# Designing a minibinder against ribosomal protein uS17

The target is uS17, a protein of the small ribosomal subunit. Its site is mostly a surface of beta strands, flanked by short helices and a loop near the C-terminus.

Target sequence: GGLLSFSAPRSFFLETGKEKLPRYYKNIGLGFKTPKEAIEGTYIDKKCPFTGNVSIRGRILSGVVTKMKMQRTIVIRRDYLHYIRKYNRFEKRHKNMSVHLSPCFRDVQIGDIVTVGECRPLSKTVRFNVLKVTKAAGTKKQFQKF

Starting binder, a 70-residue helical protein: DELEALLEMVKINLKEIVEDLYEKHPGLPLSPEFVEKILRRVVEYYAGDNEKLYKKGEKYMKELVEKYEQ

Structure prediction before any mutation:
Amino acid sequence: GGLLSFSAPRSFFLETGKEKLPRYYKNIGLGFKTPKEAIEGTYIDKKCPFTGNVSIRGRILSGVVTKMKMQRTIVIRRDYLHYIRKYNRFEKRHKNMSVHLSPCFRDVQIGDIVTVGECRPLSKTVRFNVLKVTKAAGTKKQFQKF
Amino acid sequence: DELEALLEMVKINLKEIVEDLYEKHPGLPLSPEFVEKILRRVVEYYAGDNEKLYKKGEKYMKELVEKYEQ
Repeated sequence: GGLLSFSAPRSFFLETGKEKLPRYYKNIGLGFKTPKEAIEGTYIDKKCPFTGNVSIRGRILSGVVTKMKMQRTIVIRRDYLHYIRKYNRFEKRHKNMSVHLSPCFRDVQIGDIVTVGECRPLSKTVRFNVLKVTKAAGTKKQFQKF
Repeated sequence: DELEALLEMVKINLKEIVEDLYEKHPGLPLSPEFVEKILRRVVEYYAGDNEKLYKKGEKYMKELVEKYEQ
């Protein structure tokens, strides 16, 4: 704080309860809502688009979660059509990509749809951050033609 | 919400195709009708029987065609 509080013993923070350490969070723009867990949570993630040192700029993409075995990183799959003019036809193609998943997105599961935004390289293969998670419908099919 | 996520997938694919058509064939006459025909097949692919998705995808498709007519 910058007001009247100074460094206090650890027990003061526990006992006072209301003297919370300030938490940095931001609005990333482009109509994306900052999750409540980013505002009220306690996690520390320098790569989080809402609380960390990462700006979202460039492309916004969508994909389906296919792997979640890594810490704060998921793999998504993007299925799309490629047009071949020579034969006037389409070819089904896909790309898998690793994206950063902030702890503020709880209960993400394989099959969920995520919207991701481009940012500075976070590692060799991670250049996108999850901005929004849309849960797959209950018994509804995921995607028929992808 | 799921509708908007699916629509975003449609929009991304449409942009990639239209950019590829105009980038790979600069100076060739691409009629708006021909381009629209190609892009409509993409909208149909994603929408299937989803009338709301089709209408939103079609609206965006037409905006793209107009943009690239210059």

All structures and binding outcomes here come from computation, not measurement. Each trial alters the template, the best design so far. Edited residues belong to the binder, and the residues they contact belong to the target.

## 1. Leu30 to Phe, Tyr45 to His

Loop residue Leu30 grazes Arg85. Tyr45, on helix 2, packs against Leu81, Lys92, Lys145 and Phe146 and hydrogen-bonds to the Lys145 backbone. Do these edits diminish binding?

Prediction: Yes, greatly, and no reliable pose emerges. The smaller histidine may fill Tyr45's space poorly, though either edit could be responsible.

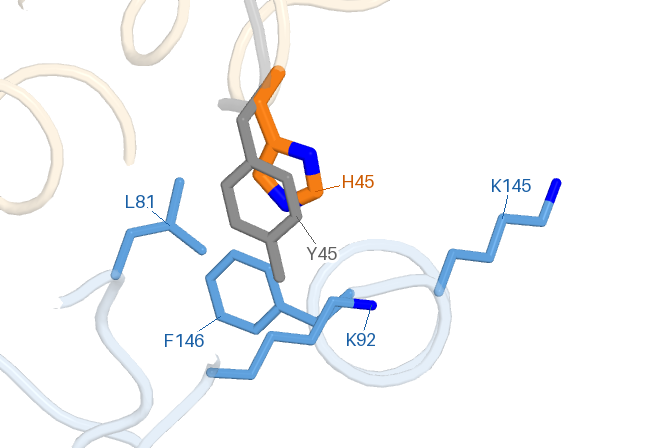
Tyr45 to His near target Leu81, Lys92, Lys145 and Phe146, with the old side chain gray, the new orange and the target blue. Only one of the repeated predictions is pictured each time, with dashes for its possible hydrogen bonds; only those that persist from model to model count as bonds in the text.

## 2. Glu8 to Ser, Leu30 to Ile

Glu8, on helix 1, brushes Ser62, and Leu30 brushes Arg85. What do these edits do to binding?

Prediction: They impair it severely, leaving the placement uncertain. Such light contacts do not explain the loss, although serine may weaken the helix.

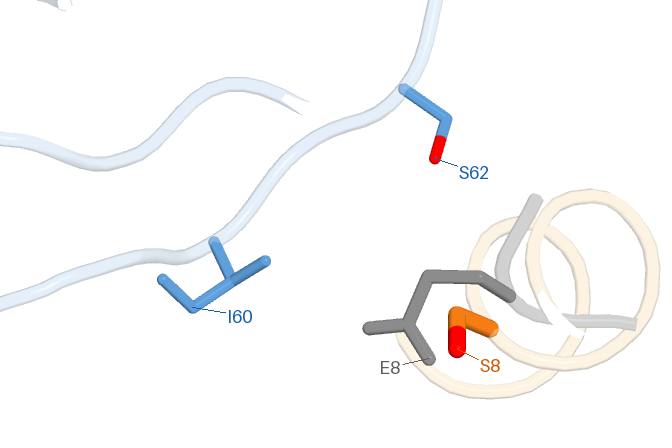
Glu8 to Ser, overlaid on the template's pose, near target Ile60 and Ser62.

## 3. Leu6 to Val, Glu8 to Ile

On helix 1, Leu6 rests against Ile113 and Phe143, while Glu8 skims Ser62. Do these edits reduce binding?

Prediction: No, they increase it greatly, and both enter the template. Val6 has no steady contact, Ile8 skims Ser62 and Thr115, and binder Glu4 gains a salt bridge to Lys132. Isoleucine may suit this partly nonpolar surface better than glutamate, but neither edit is tested alone.

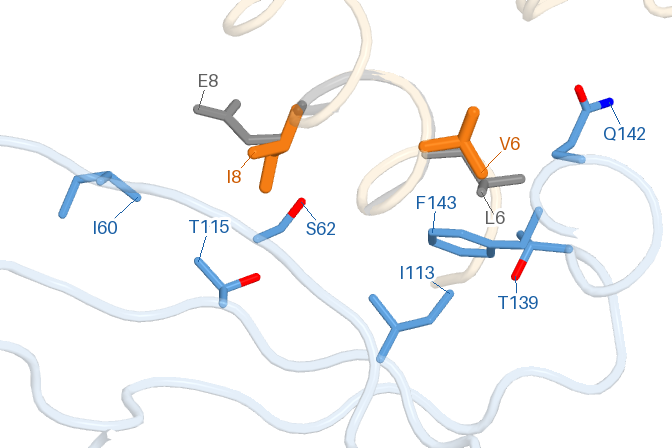
Leu6 to Val and Glu8 to Ile near target Ser62, Ile113, Thr115 and Phe143.

## 4. Ile17 to Trp, Tyr46 to Asn

Ile17, on helix 1, lightly touches Leu81, Tyr83 and Phe90. Tyr46, on helix 2, grazes Asp79, Tyr80 and Leu81. Which way does affinity move?

Prediction: Sharply downward, with no dependable pose. Tryptophan may crowd the interface, or asparagine may leave a gap.

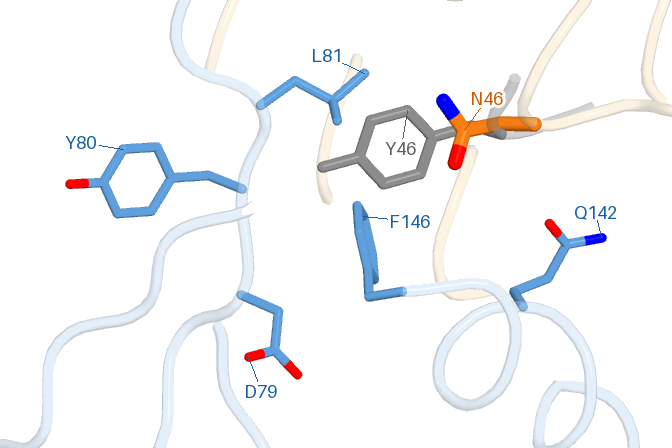
Tyr46 to Asn, overlaid on the template's pose, near target Asp79, Tyr80 and Leu81.

## 5. Asp1 to Glu, Glu16 to Ala

Terminal Asp1 brushes Thr134, and Glu16, on helix 1, forms a salt bridge with Arg78. Is binding diminished in this variant?

Prediction: Yes, greatly. Glu1 makes no steady contact, and Ala16 only grazes Tyr80. Binder Glu4 also loses Lys132, and binder Asn13 stops packing on Leu81. Losing both salt bridges plausibly contributes.

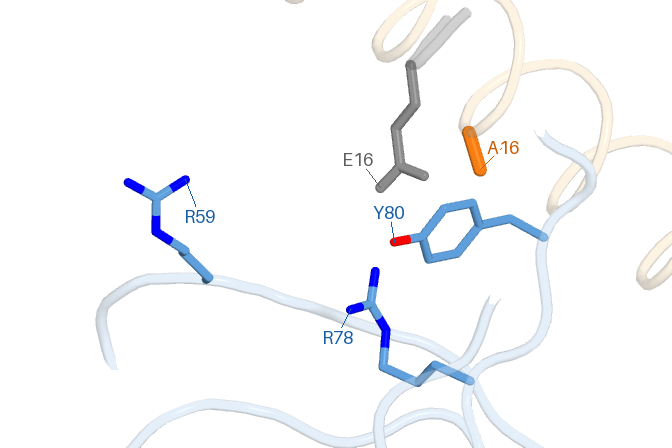
Glu16 to Ala near target Arg59, Arg78 and Tyr80.

## 6. Tyr45 to Ser, Tyr46 to Val

Tyr45 lies against Leu81 and Phe146, while Tyr46 skims Asp79 through Leu81. How do these edits affect binding?

Prediction: They impair it severely, and no convincing pose remains. Removing both rings probably strips helix 2 of much of its packing surface.

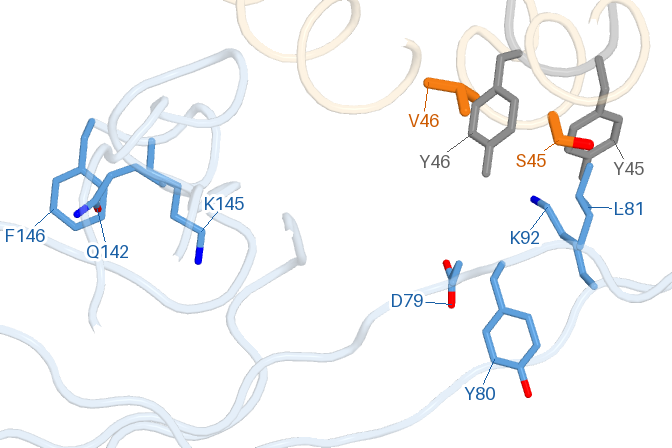
Tyr45 to Ser and Tyr46 to Val near target Asp79, Leu81 and Phe146.

## 7. Glu4 to Asp, Tyr46 to Asn

Glu4, on helix 1, pairs with Lys132, and Tyr46 brushes Asp79 through Leu81. Do these edits reduce binding?

Prediction: Yes, greatly, and the pose is unresolved. Aspartate keeps the charge but shortens its reach. Asn46 also appears in trial 4, making it a suspect.

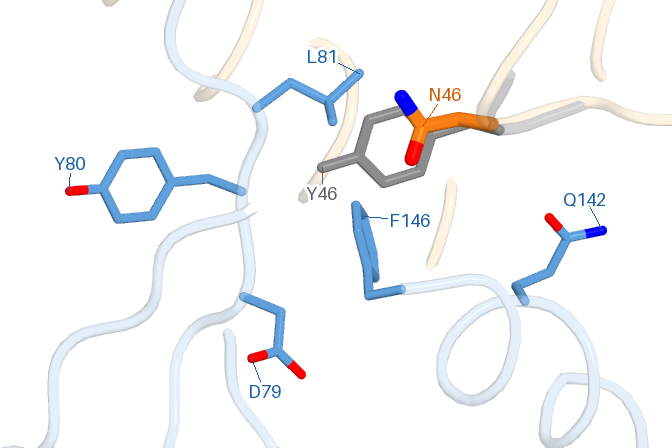
Tyr46 to Asn, overlaid on the template's pose, near target Asp79, Leu81 and Phe146.

## 8. Ile12 to Asn, Arg41 to Glu

Ile12, on helix 1, packs against target Leu61. Arg41, on helix 2, rests on Phe90 and hydrogen-bonds to Asn88's side chain and backbone. Where does affinity go?

Prediction: Upward, and both edits join the template. Asn12 keeps the packing and adds a hydrogen bond to the Ile60 backbone. Glu41 retains only Phe90, while binder Ile8 settles against Ile60 and Thr115. The amide may satisfy an exposed strand edge, and glutamate may suit this basic target.

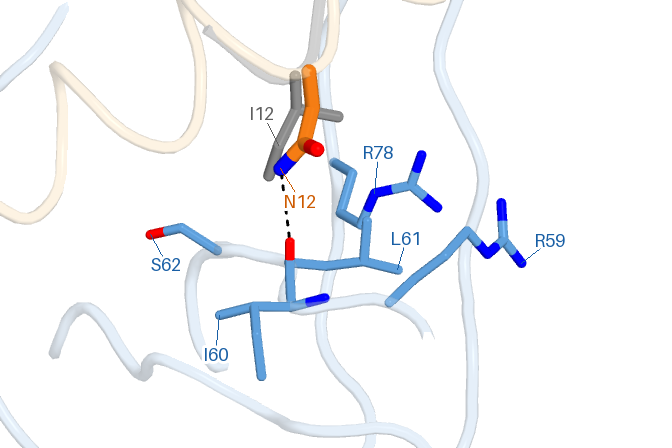
Ile12 to Asn near target Ile60, Leu61 and Ser62.

## 9. Pro29 to Leu, Tyr45 to Phe

Loop residue Pro29 grazes Arg85, and Tyr45 packs against Leu81, Lys92 and Lys145. Is binding diminished here?

Prediction: Yes, greatly, and the binder shifts. Leu29 has no steady contact, while Phe45 meets Asp79 through Leu81, Lys92 and Phe146. Binder Glu16 and Phe34 gain contacts, but its Ala5, Ile8 and Val42 lose some. The missing hydroxyl or a looser loop could be responsible.

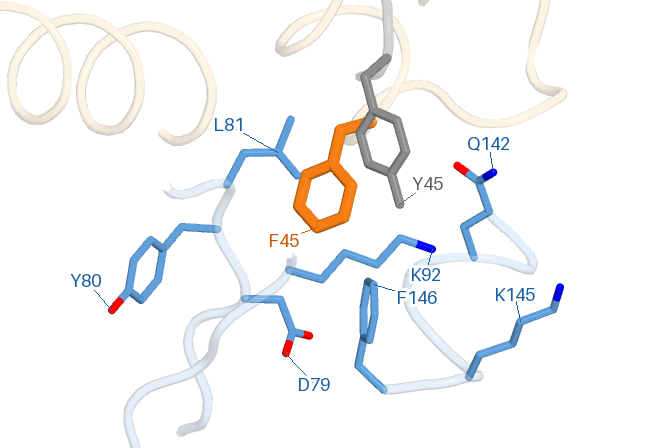
Tyr45 to Phe near target Leu81, Lys92, Lys145 and Phe146.

## 10. Ile17 to Val, Leu28 to Phe

Ile17 sits against Tyr83, and loop residue Leu28 against Arg85. What happens to binding?

Prediction: It weakens. Val17 packs on Phe90 instead, and Phe28 stays on Arg85. Together with trial 4, this suggests that isoleucine is a good size for position 17.

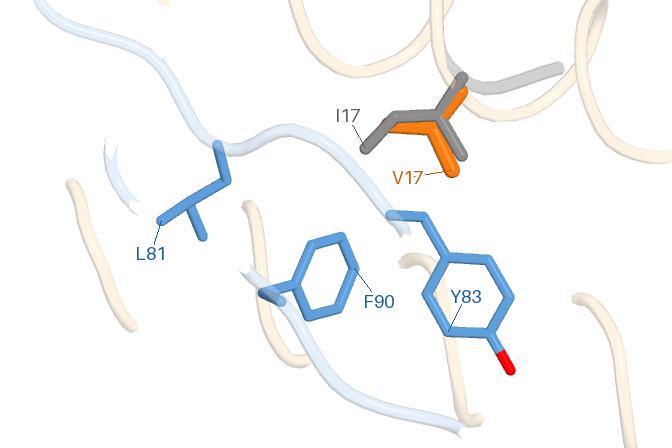
Ile17 to Val near target Leu81, Tyr83 and Phe90.

## 11. Met9 to Pro, Asn13 to Phe

On helix 1, Met9 contacts Ser62 and Phe143, while Asn13 rests on Tyr80 and hydrogen-bonds to the Leu81 backbone. Do these edits reduce binding?

Prediction: Yes, drastically, with no trustworthy pose. Proline likely disrupts the helix, and phenylalanine's ring cannot replace that hydrogen bond.

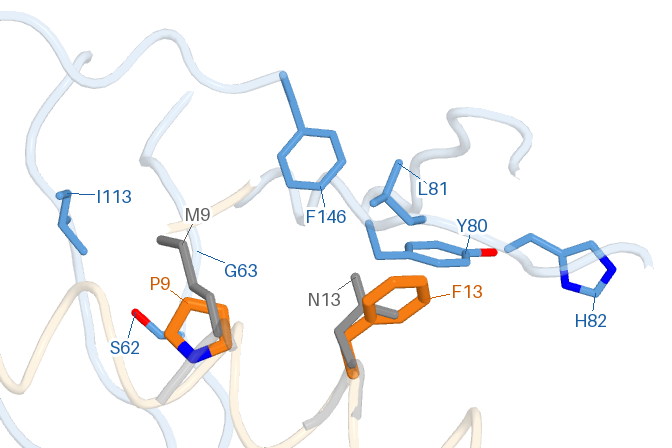
Met9 to Pro and Asn13 to Phe, overlaid on the template's pose, near target Ser62, Tyr80 and Leu81.

## 12. Ala5 to Thr, Glu41 to Trp

Ala5, on helix 1, hydrogen-bonds through its backbone to Ser62, and Glu41 lies against Phe90. Which direction does affinity take?

Prediction: Steeply downward, without a reliable pose. Threonine may obstruct the close approach to Ser62, or tryptophan may be too bulky beside Phe90.

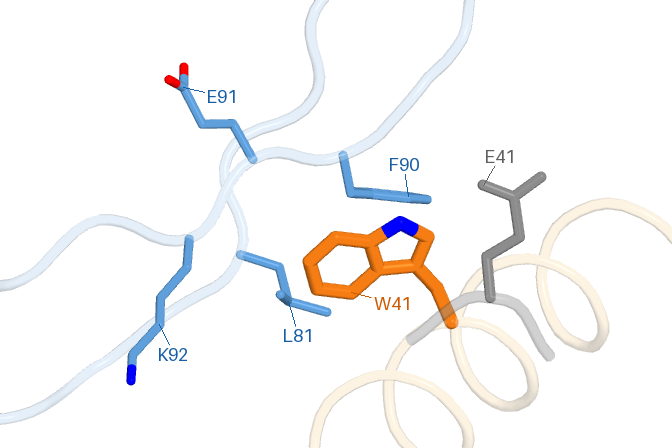
Glu41 to Trp near target Leu81, Phe90 and Lys92.

## 13. Met9 to Gln, Tyr45 to Met

Met9 packs against Ser62 and Phe143, and Tyr45 against Leu81, Lys92 and Lys145. Is binding diminished by these edits?

Prediction: Yes, greatly. Gln9 keeps only Ser62, Met45 packs only on Asp79, and binder Asn12 stops packing on target Leu61. Lost nonpolar contact is a likely cause.

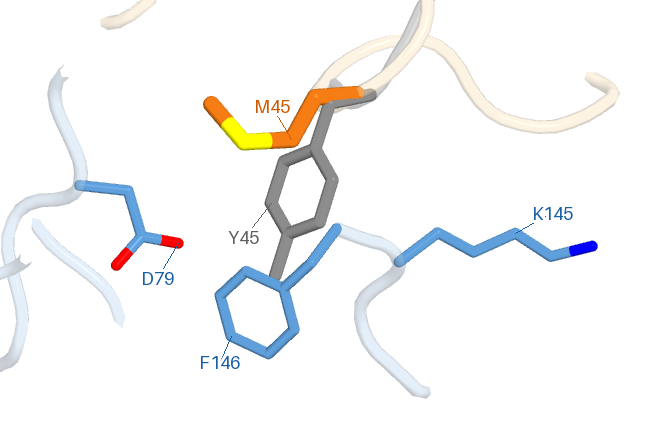
Tyr45 to Met, with the template overlaid on the new pose, near target Asp79, Lys145 and Phe146.

## 14. Asn12 to Tyr, Asn13 to Asp

These asparagines hydrogen-bond to the backbones of Ile60 and Leu81 and pack on target Leu61 and Tyr80, respectively. What do the edits do to binding?

Prediction: They impair it severely, leaving no clear pose. Tyrosine may be too large, and aspartate lacks the amide's hydrogen-bond donor.

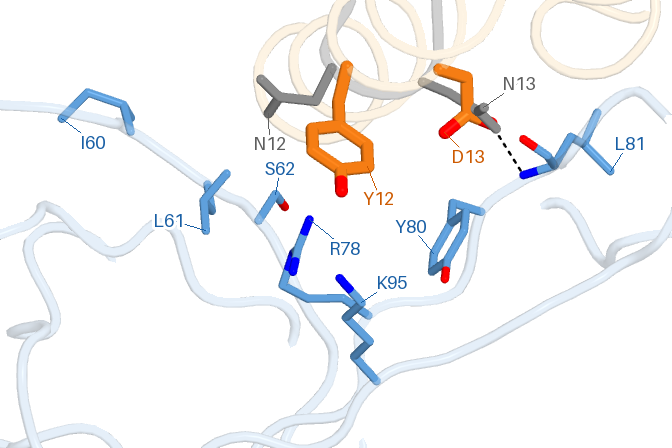
Asn12 to Tyr and Asn13 to Asp near target Ile60, Leu61, Tyr80 and Leu81.

## 15. Glu16 to Phe, Gly48 to Phe

Glu16 now only brushes Tyr80, and loop residue Gly48 has no steady contact. Do these edits reduce binding?

Prediction: Yes, greatly, and the placement is uncertain. The contacts offer no explanation, though the loop may need glycine's flexibility.

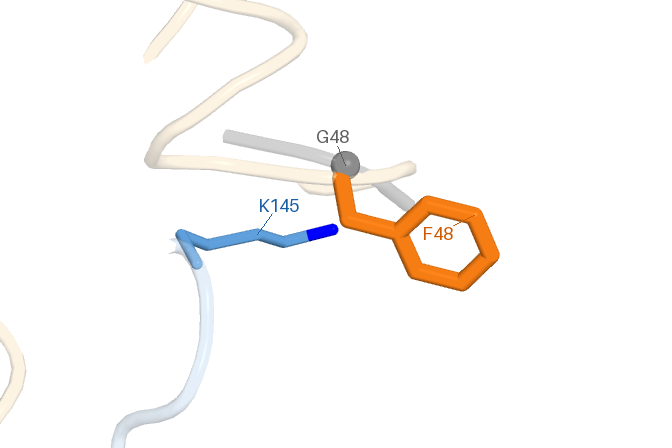
Gly48 to Phe, overlaid on the template's pose, near target Lys145.

## 16. Leu21 to Met, Leu30 to Asp

Leu21, on helix 1, packs against Tyr83, and Leu30 skims Arg85. Which way does affinity go?

Prediction: Far downward, with no dependable pose. Phe, Ile and Asp at position 30 all accompany large losses, so leucine may support the binder's own fold.

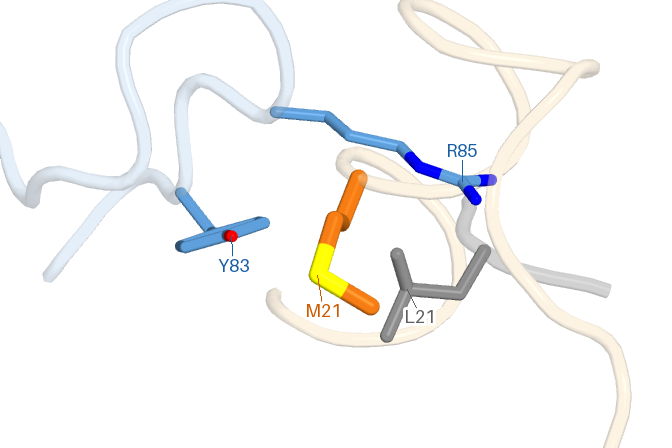
Leu21 to Met, overlaid on the template's pose, near target Tyr83 and Arg85.

## 17. His25 to Asp, Met61 to Leu

Neither loop residue His25 nor Met61, on helix 3, steadily contacts the template's partner, uS17. Is binding diminished in this variant?

Prediction: No, it is enhanced, and both edits enter the template. Asp25 forms a salt bridge with Arg85, while binder Leu61 makes no steady contact. Binder Glu2, Phe34 and Lys37 gain contacts with Phe143, Tyr83 and Asn88, respectively, as its Ile38 and Val42 lose packing. The charge pair is a plausible cause, though not isolated.

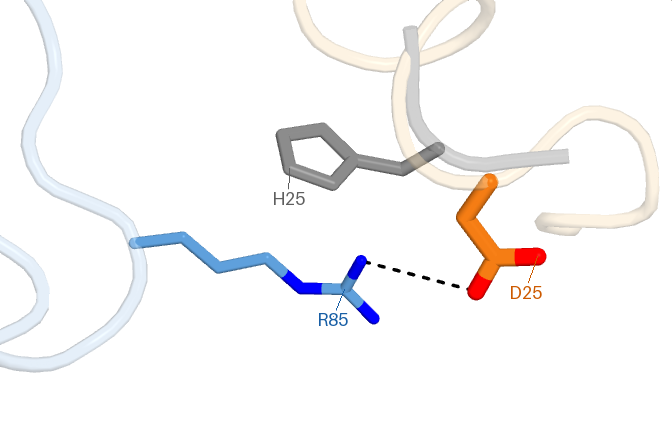
His25 to Asp near target Arg85.

## 18. Asn13 to Phe, Tyr45 to Phe

Asn13 packs on Tyr80 and Leu81 and hydrogen-bonds to the latter's backbone. Tyr45 contacts Asp79 through Leu81 and Lys92. How do these edits affect binding?

Prediction: They impair it severely, and no convincing pose remains. Both remove polar groups, which may matter even where a ring is retained.

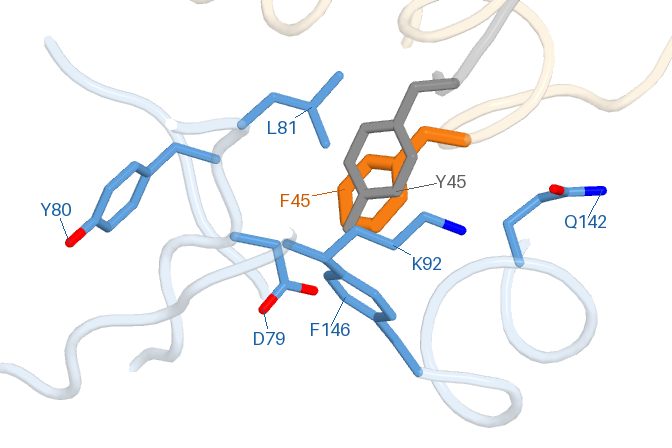
Tyr45 to Phe near target Asp79, Tyr80, Leu81 and Lys92.

## What does this target want from a binder?

The best design comes from trial 17 and carries Val6, Ile8, Asn12, Asp25, Glu41 and Leu61. It has a confidently modelled interface and is predicted to bind far better than the start.

Final sequence: DELEAVLIMVKNNLKEIVEDLYEKDPGLPLSPEFVEKILREVVEYYAGDNEKLYKKGEKYLKELVEKYEQ

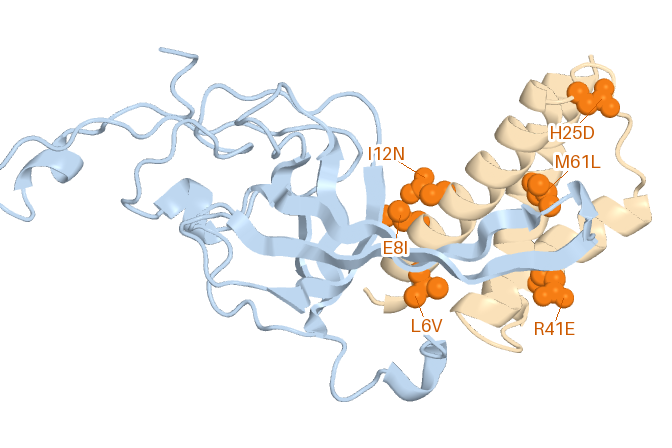
The final complex, with the target pale blue, the binder pale orange and side chains changed from the start as orange spheres.

Because edits come in pairs, individual preferences are inferences. Along binder helix 1, the predictions favor small Ala5 and nonpolar Ile8 and Met9 against the target strand around Ser62. They favor amides at binder positions 12 and 13, bonding to the target's Ile60 and Leu81 backbones, and medium aliphatic side chains at 17 and 21 against target Tyr83.

On binder helix 2, they favor tyrosines at 45 and 46 near target Asp79, Leu81 and Phe146. They also favor acids at binder positions 4 and 25, pairing with target Lys132 and Arg85.

They disfavor replacing either tyrosine or binder Leu30, putting proline within helix 1, and adding bulky rings at binder positions 12, 13, 17 or 41.